# Designing a nanobody against a Bacillus dihydrolipoamide acyltransferase

The target was a dihydrolipoamide acyltransferase from Bacillus, possibly a single domain of it. The site lay mostly along its beta strands and took in nearby loops.

Target sequence: MNFQIDSLGKYEYVVQEKDLASNWENDVEVLATPVLLWLAEVACMEAIKNQIEENYMSLGLGHYEMKHLAPSLHNEKVTINSKLIKADKNKLLFEVEAFDESNKILSGFHERAVVKKEKFSKKLDEKREAVKING

Starting nanobody: QVQLQESGGGLVQPGGSLRLSCAASGSISDIKAMGWYRQDPGKGRELVALILSGGTTIYAGSVKGRFTISRDNAKNTVYLEMSSLKPEDTAVYYCNARLPSEDAFSESFWGQGTQVTVSS

Backbone model:
């Protein structure tokens, strides 16, 4: 696979009640940071969706200097933008920025690894066997 | 508007060392990341090293362990210390600065490029 540097991803999402920090053990009715990070990963997957072969998938490896800059309310629309900035073997680095209707709300970088589905599934089966033996 | 000035390129023997510098000026208050890309003839630019505003560093696999990126905030300057240089490191090296955007995607600013040639 040959991933194109500067490939762009965009994901739009309306904040749901389930996404509020009050449902994430922090009693405040604003978009929870972990939900916003999930949305950032979706936007990054969008940037490469037409370049990834059917027998491959991408897995999240890390977030680097992700900053949640402002709160967002229930029913606000958030837009997450991603750009592929590094493709080094099977590792991809994305720049991420996100906005709600009023403010910039996220800025940072996200890394993903591209793997063969079969190879990853085999590793999971080996883990399942090891857990049974030790458990 | 950001202006980037590279220096430090040149001709060096295999195994040698070079230090590249990139001084940033202009509207630099919100630089999100700075780094170095390189370009072989007939190929696109590839990221070599990136330093994020919080100090996190990211390297291409081919240079990891041999190159070190650092930043001097007082001088708004980024350095690339290159050691154990190989012929395949020969390229034009471009300084890059990434700034946040108000509306969609970060803006990317580029230096003019500096040639690094590794040859016996």
């Amino acid at each position: 696979m040959n991933f194109q540097i500067d490939s762009l991803g965009k994901y739009e999402y309306v904040v749901q009640e389930k996404d509020l920090a009050s449902n994430w053990e922090n009693d405040v009715e604003v978009l929870a940071t972990p939900v916003l990070l999930w949305l950032a990963e979706v936007a990054c997957m969008e940037a490469i969706k037409n370049q990834i072969e059917e027998n491959y998938m991408s897995l999240g490896l890390g977030h680097y200097e992700m900053k949640h800059l402002a709160p967002s309310l229930h029913n606000e629309k958030v837009t997450i933008n991603s750009k592929l900035i590094k493709a080094d073997k099977n590792k991809l680095l994305f720049e991420v920025e996100a906005f709600d209707e009023s403010n910039k709300i996220l800025s940072g970088f996200h890394e993903r690894a591209v793997v063969k589905k079969e190879k990853f599934s085999k590793k999971l089966d080996e883990k399942r066997e090891a857990v049974k033996i030790n458990g | 508007q950001v202006q980037l000035q590279e220096s430090g390129g040149g001709l060096v023997q295999p195994g040698g060392s070079l230090r590249l510098s990139c001084a940033a000026s202009g509207s630099i208050s919100d630089i999100k990341a700075m780094g170095w890309y390189r370009q072989d003839p007939g190929k696109g630019r590839e990221l070599v090293a990136l330093i994020l505003s919080g100090g996190t560093t990211i390297y291409a696999g081919s240079v990891k362990g041999r190159f070190t990126i650092s930043r001097d905030n007082a001088k708004n300057t980024v350095y690339l210390e290159m050691s154990s240089l190989k012929p395949e490191d020969t390229a034009v090296y471009y300084c890059n600065a990434r700034l946040p955007s108000e509306d969609a995607f970060s803006e990317s600013f580029w230096g003019q490029g500096t040639q690094v040639t590794v040859s016996s």

Residues are numbered sequentially along each chain, without an antibody scheme. Nothing here was measured; every structure and outcome is a prediction. Each design was built on, and compared with, the best so far, called the incumbent.

## Glu102 to Arg

The Arg102 form of the binder was predicted to grip the target more tightly, and became the incumbent. Both the old and new CDR3 side chains only grazed target Phe99, so the contacts did not explain the gain. Reversing the charge may have suited the acidic target residues nearby.

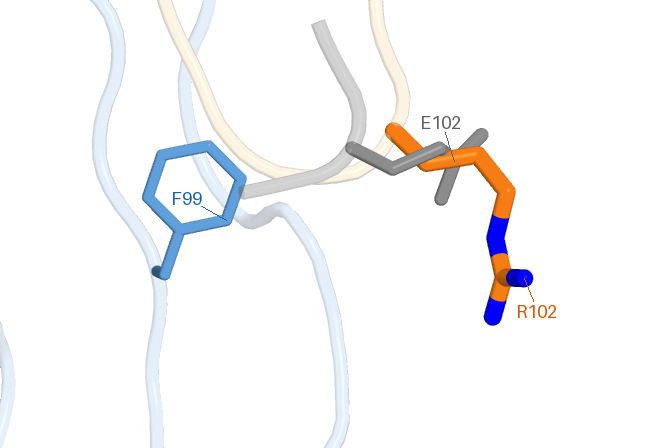
Glu102 to Arg beside target Phe99, with the old side chain gray, the new one orange and target residues blue. In every panel, a dashed line is a polar contact in that particular model; the description keeps to bonds found in a majority of the models.

## Asp103 to Trp

The model suggested that Trp103 left affinity about where it was. In CDR3, aspartate had hardly reached target Phe99, whereas tryptophan lay against target Phe99 and Ser102. The added contact brought no clear benefit, and Asp103 stayed.

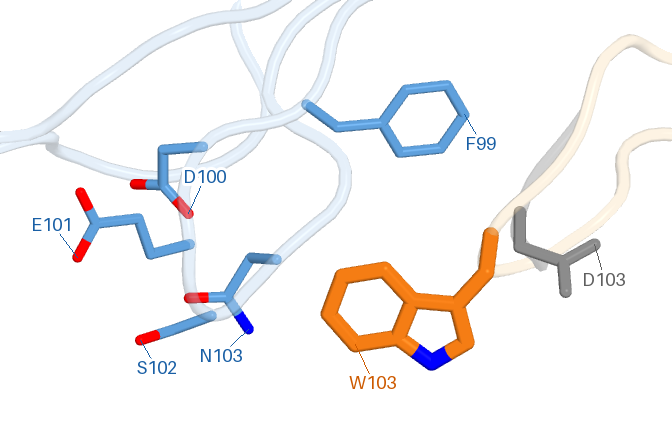
Asp103 to Trp with target Phe99, Asp100, Glu101, Ser102 and Asn103.

## Leu50 to Phe

Here Phe50 kept predicted binding roughly steady. The CDR2 leucine had skimmed target Ile85, Leu93 and Phe109, while the larger ring settled against Ile85. Binder Tyr37 gained a hydrogen bond to that residue's backbone, but binder Leu52 lost contact with target Tyr64. These changes may have cancelled, and Leu50 was kept.

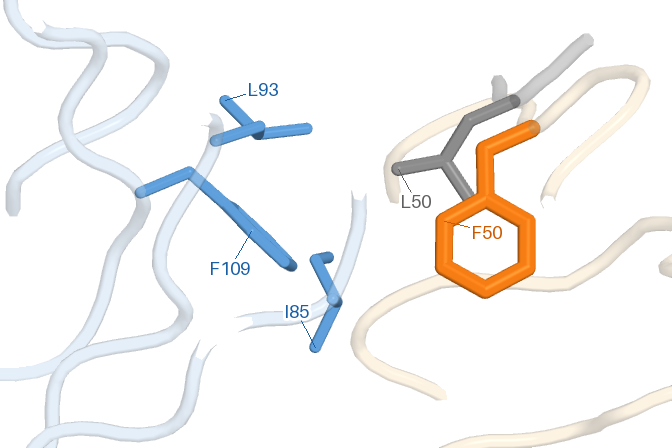
Leu50 to Phe with target Ile85, Leu93 and Phe109.

## Thr56 to Phe and Phe105 to Lys

The computed affinity of this variant came out far behind the incumbent's. In CDR2, Phe56 kept the backbone hydrogen bond to target Glu65 but lacked the hydroxyl that had supplied another. In CDR3, Phe105 had rested against target Leu8, Asn81, Ser82 and Lys83, whereas lysine found no lasting contact. Either loss could have mattered, and both substitutions were dropped.

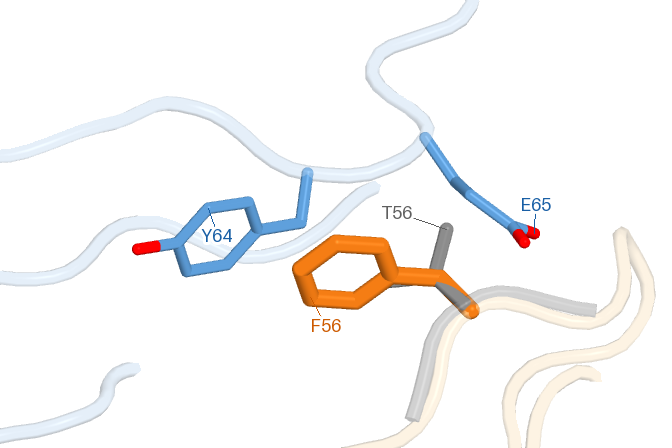
Thr56 to Phe with target Tyr64 and Glu65.

## Lys32 to Leu and Leu52 to His

This form was predicted to grip the target far less tightly and was discarded. It could not be placed reliably, so only the old contacts offered clues. Lys32 in CDR1 had formed salt bridges with target Glu95 and Glu97 and a hydrogen bond with Ser107, which leucine cannot do. Leu52 in CDR2 had nestled against target Tyr64, Glu65 and Phe109, where histidine may be too polar.

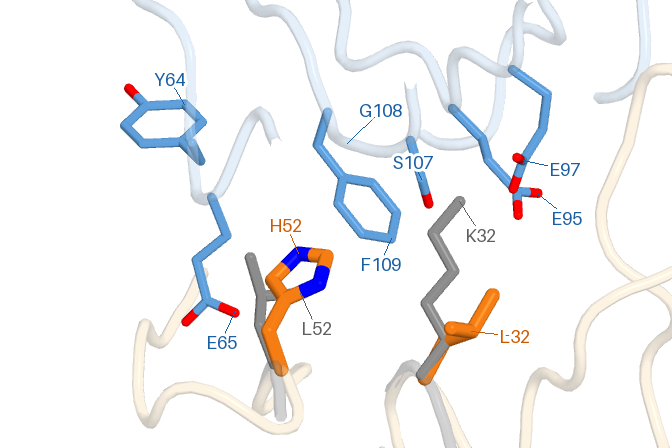
Lys32 to Leu and Leu52 to His, laid onto the earlier design's pose, with target Tyr64, Glu65, Glu95, Glu97, Ser107, Gly108 and Phe109.

## Ala33 to Pro

The model suggested that Pro33 left affinity far lower than before, and the binding position became uncertain. The CDR1 alanine had sat against target Phe109. Proline restricts the backbone and removes its amide hydrogen, so it may have distorted the segment carrying binder Lys32. Alanine stayed.

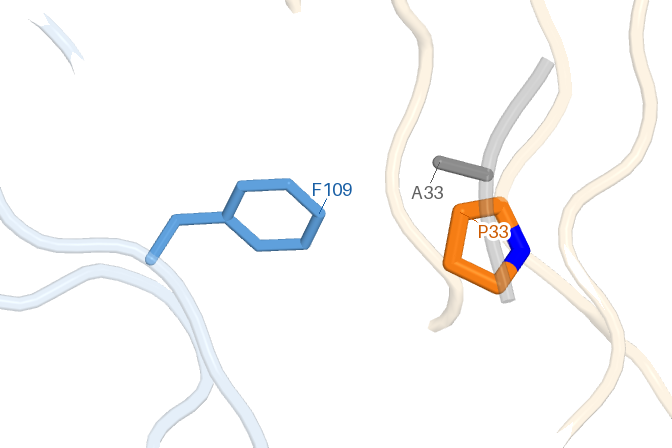
Ala33 to Pro beside target Phe109.

## Ile58 to Gly and Ser106 to Gln

Here the pair lowered predicted binding sharply, gave no dependable arrangement of the complex, and was set aside. Ile58 in CDR2 had covered target Tyr64 and Leu93, which glycine has no side chain to do. Ser106 in CDR3 had hydrogen-bonded to target Glu95, perhaps in too little space for glutamine. Their separate effects remained unknown.

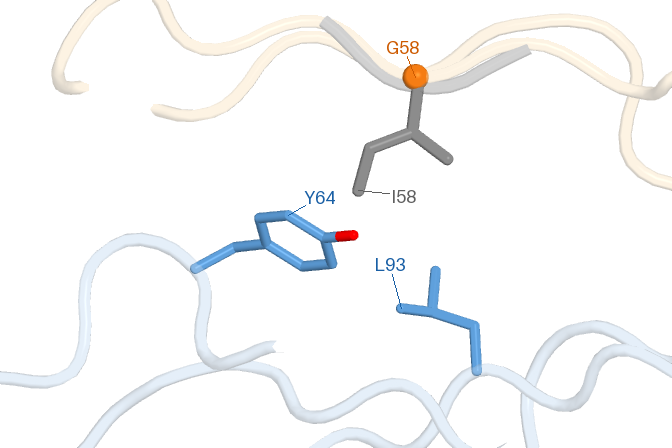
Ile58 to Gly, laid onto the earlier design's pose, with target Tyr64 and Leu93.

## Gly55 to Glu and Phe105 to Glu

The modelled affinity of this variant came out behind the incumbent's, and neither substitution was kept. Glu55 in CDR2 preserved glycine's backbone hydrogen bond to target Glu65, but binder Ser53 lost its bond to that residue. Glu105 retained only target Leu8 among the phenylalanine's partners. Reduced contact or added negative charge near an acidic surface could have been responsible.

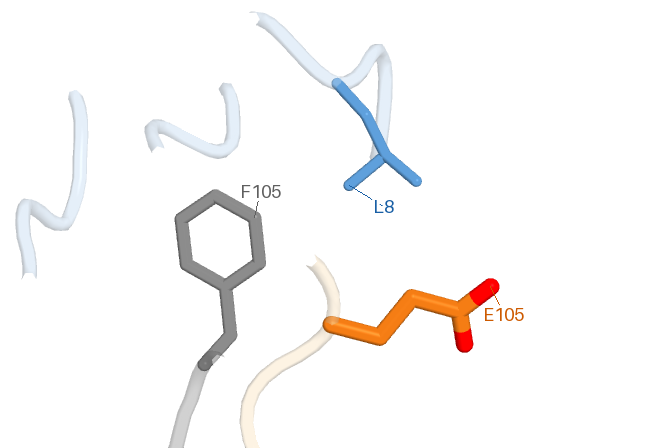
Phe105 to Glu beside target Leu8, with the old binder laid onto the new pose.

## Pro100 to Glu and Ala104 to Ser

The form with both CDR3 substitutions was predicted to grip more tightly and became the incumbent. Proline had only brushed target Lys104, but Glu100 formed a salt bridge with it and a hydrogen bond with target Ser107, despite lying near the like charge of Glu97. Binder Ser104, like alanine, made only glancing contact. Glu100 offered the likelier explanation, although it was not tested alone.

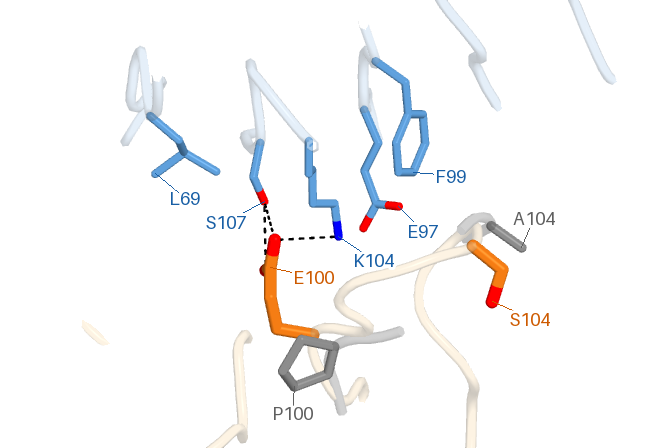
Pro100 to Glu and Ala104 to Ser with target Leu69, Glu97, Phe99, Lys104 and Ser107.

## Arg98 to Lys and Phe105 to Arg

The model suggested that this CDR3 pair left affinity essentially unchanged, so the incumbent stood. Lys98 kept the salt bridge to target Glu95 but gave up arginine's contacts with Ile85 and Phe109. Arg105 exchanged the phenylalanine's broad contact for a hydrogen bond to target Asn81 and contact with Phe99. An aromatic ring therefore seemed dispensable at binder position 105.

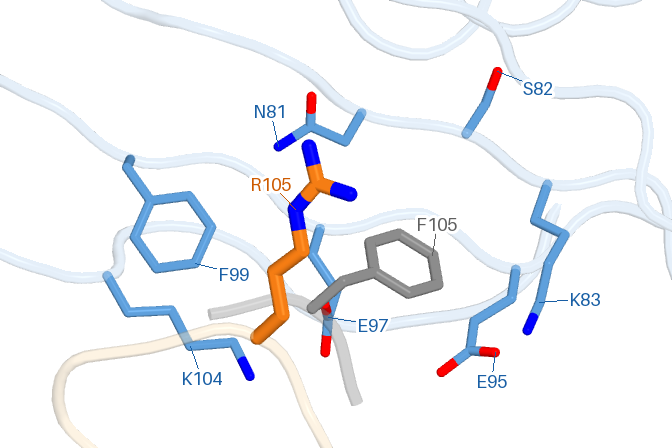
Phe105 to Arg with target Asn81, Ser82, Lys83, Glu95, Glu97, Phe99 and Lys104.

## Leu52 to Ser

Here Ser52 lowered predicted binding greatly and was rejected. Serine gained a hydrogen bond to target Glu65 but lost leucine's contacts with Tyr64 and Phe109. A polar bond apparently could not replace nonpolar cover over those rings, a reading that also fitted the earlier design containing His52.

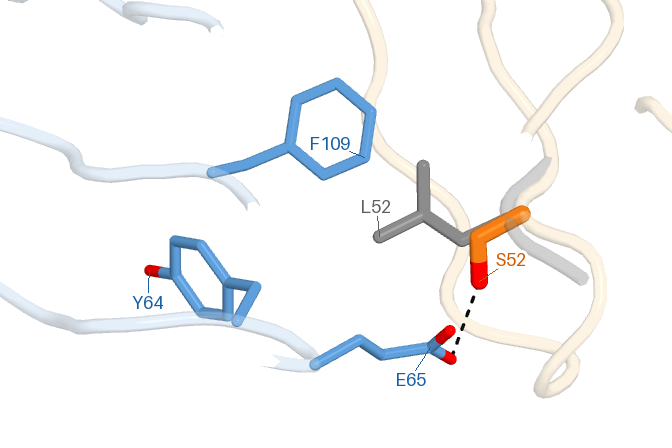
Leu52 to Ser with target Tyr64, Glu65 and Phe109.

## Tyr59 to Phe

The predicted affinity of the Phe59 variant came out about even with the incumbent's. With or without its hydroxyl, this CDR2 ring lay at the fringe of target Lys86 and Asp88, so the hydroxyl probably contributed little. Tyr59 remained.

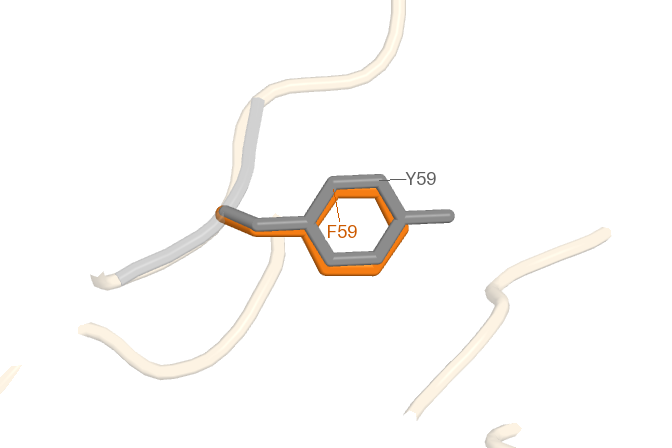
Tyr59 to Phe, with no target residue close enough to be drawn.

## Gly54 to Glu and Ser101 to Asn

This form was predicted to grip about as tightly as the incumbent and was not adopted. Glu54 in CDR2 kept the backbone hydrogen bond to target Glu65 and added a salt bridge to Lys67. Asn101 in CDR3 preserved serine's backbone bond to target Lys104. The new ion pair may have been offset by repulsion from Glu65 or the cost of shedding water.

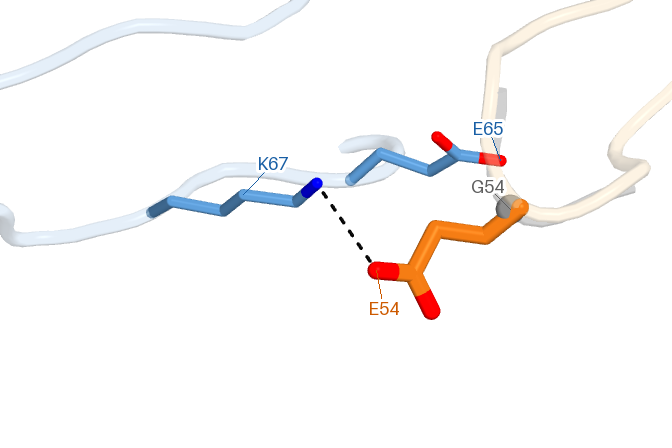
Gly54 to Glu with target Glu65 and Lys67.

## Phe105 to Tyr

The model suggested that Tyr105 left affinity near its previous level, and the incumbent stayed. Tyrosine hydrogen-bonded to target Asn81 and reached Phe99, but left Ser82, Lys83 and Glu95. Binder Lys32 also lost its salt bridge to target Glu97, so gains and losses may have balanced.

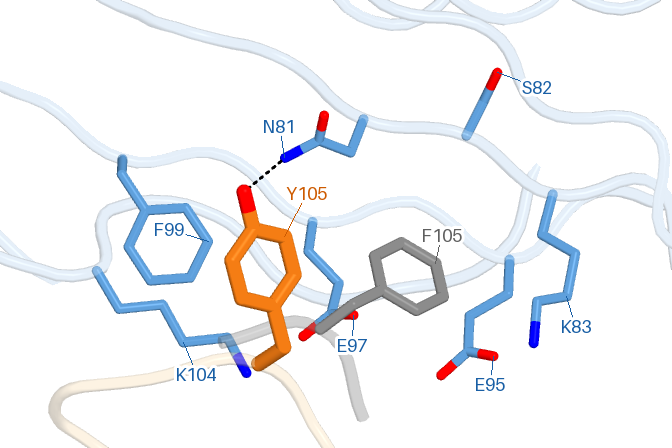
Phe105 to Tyr with target Asn81, Ser82, Lys83, Glu95, Glu97, Phe99 and Lys104.

## Lys32 to Arg and Tyr59 to His

Here the pair lowered predicted binding and was dropped. Arg32 kept contact with target Ser107 and Phe109 but abandoned Glu95 and Glu97 for a salt bridge with Glu65, close to positively charged Lys67. His59 remained as peripheral as tyrosine. This pointed to Arg32 as the likelier cause, suggesting that the placement of the charge mattered.

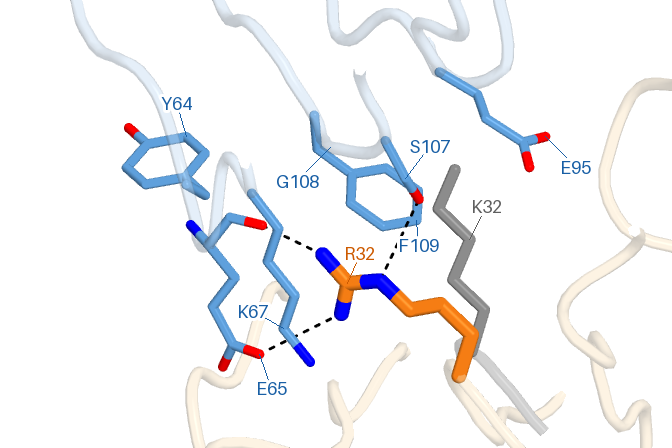
Lys32 to Arg with target Tyr64, Glu65, Lys67, Glu95, Ser107, Gly108 and Phe109.

## Phe105 to Asn and Ser108 to Gln

The computed affinity of this CDR3 variant came out ahead of the incumbent's, and both substitutions were kept. Asn105 touched less of the target than phenylalanine but hydrogen-bonded to Asn81 and stayed against Glu97. Gln108 just reached target Lys83, where serine had made no stable contact. Binder Ser104 gained a backbone bond to target Lys104, while binder Lys32 lost its bridge to Glu97. Arg105 and Tyr105 had also bonded to target Asn81 without improvement, so that bond alone did not explain the gain.

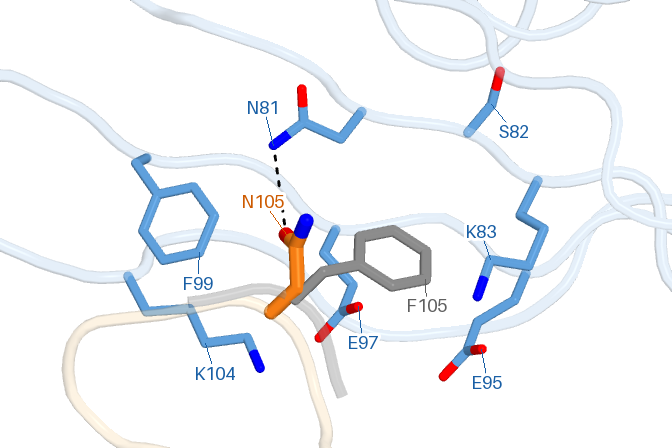
Phe105 to Asn with target Asn81, Ser82, Lys83, Glu95, Glu97, Phe99 and Lys104.

## The resulting design

The best design carried Pro100 to Glu, Glu102 to Arg, Ala104 to Ser, Phe105 to Asn and Ser108 to Gln, all in CDR3. It was predicted to bind far better than the starting nanobody, with a confidently modelled interface.

Final sequence: QVQLQESGGGLVQPGGSLRLSCAASGSISDIKAMGWYRQDPGKGRELVALILSGGTTIYAGSVKGRFTISRDNAKNTVYLEMSSLKPEDTAVYYCNARLESRDSNSEQFWGQGTQVTVSS

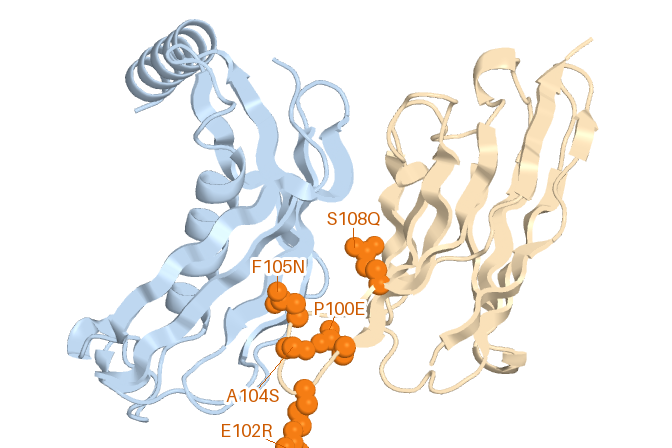
The whole final complex, with the target pale blue, the binder pale orange and side chains that differ from the start as orange spheres.

## What this target wants from a binder

The predictions favored nonpolar cover over target Tyr64, Leu93 and Phe109, supplied by binder Leu52, Ala33 and Ile58, with the clearest evidence for Leu52. They favored positive partners for target Glu95: lysine at binder position 32, and arginine or perhaps lysine at 98. Target Glu65 was held by hydrogen bonds from binder Ser53 to Thr56.

The predicted gains came from polar CDR3 residues: Arg102 on its own, Glu100 opposite target Lys104 together with Ser104, and Asn105 beside target Asn81 together with Gln108. Larger rings at binder positions 50 and 103 offered no clear advantage.

The predictions argued most directly against proline at binder position 33 and serine at 52. On the weaker evidence of paired substitutions, they also favored leaving binder Lys32, Gly55, Thr56, Ile58 and Ser106 alone, and avoiding lysine or glutamate at 105.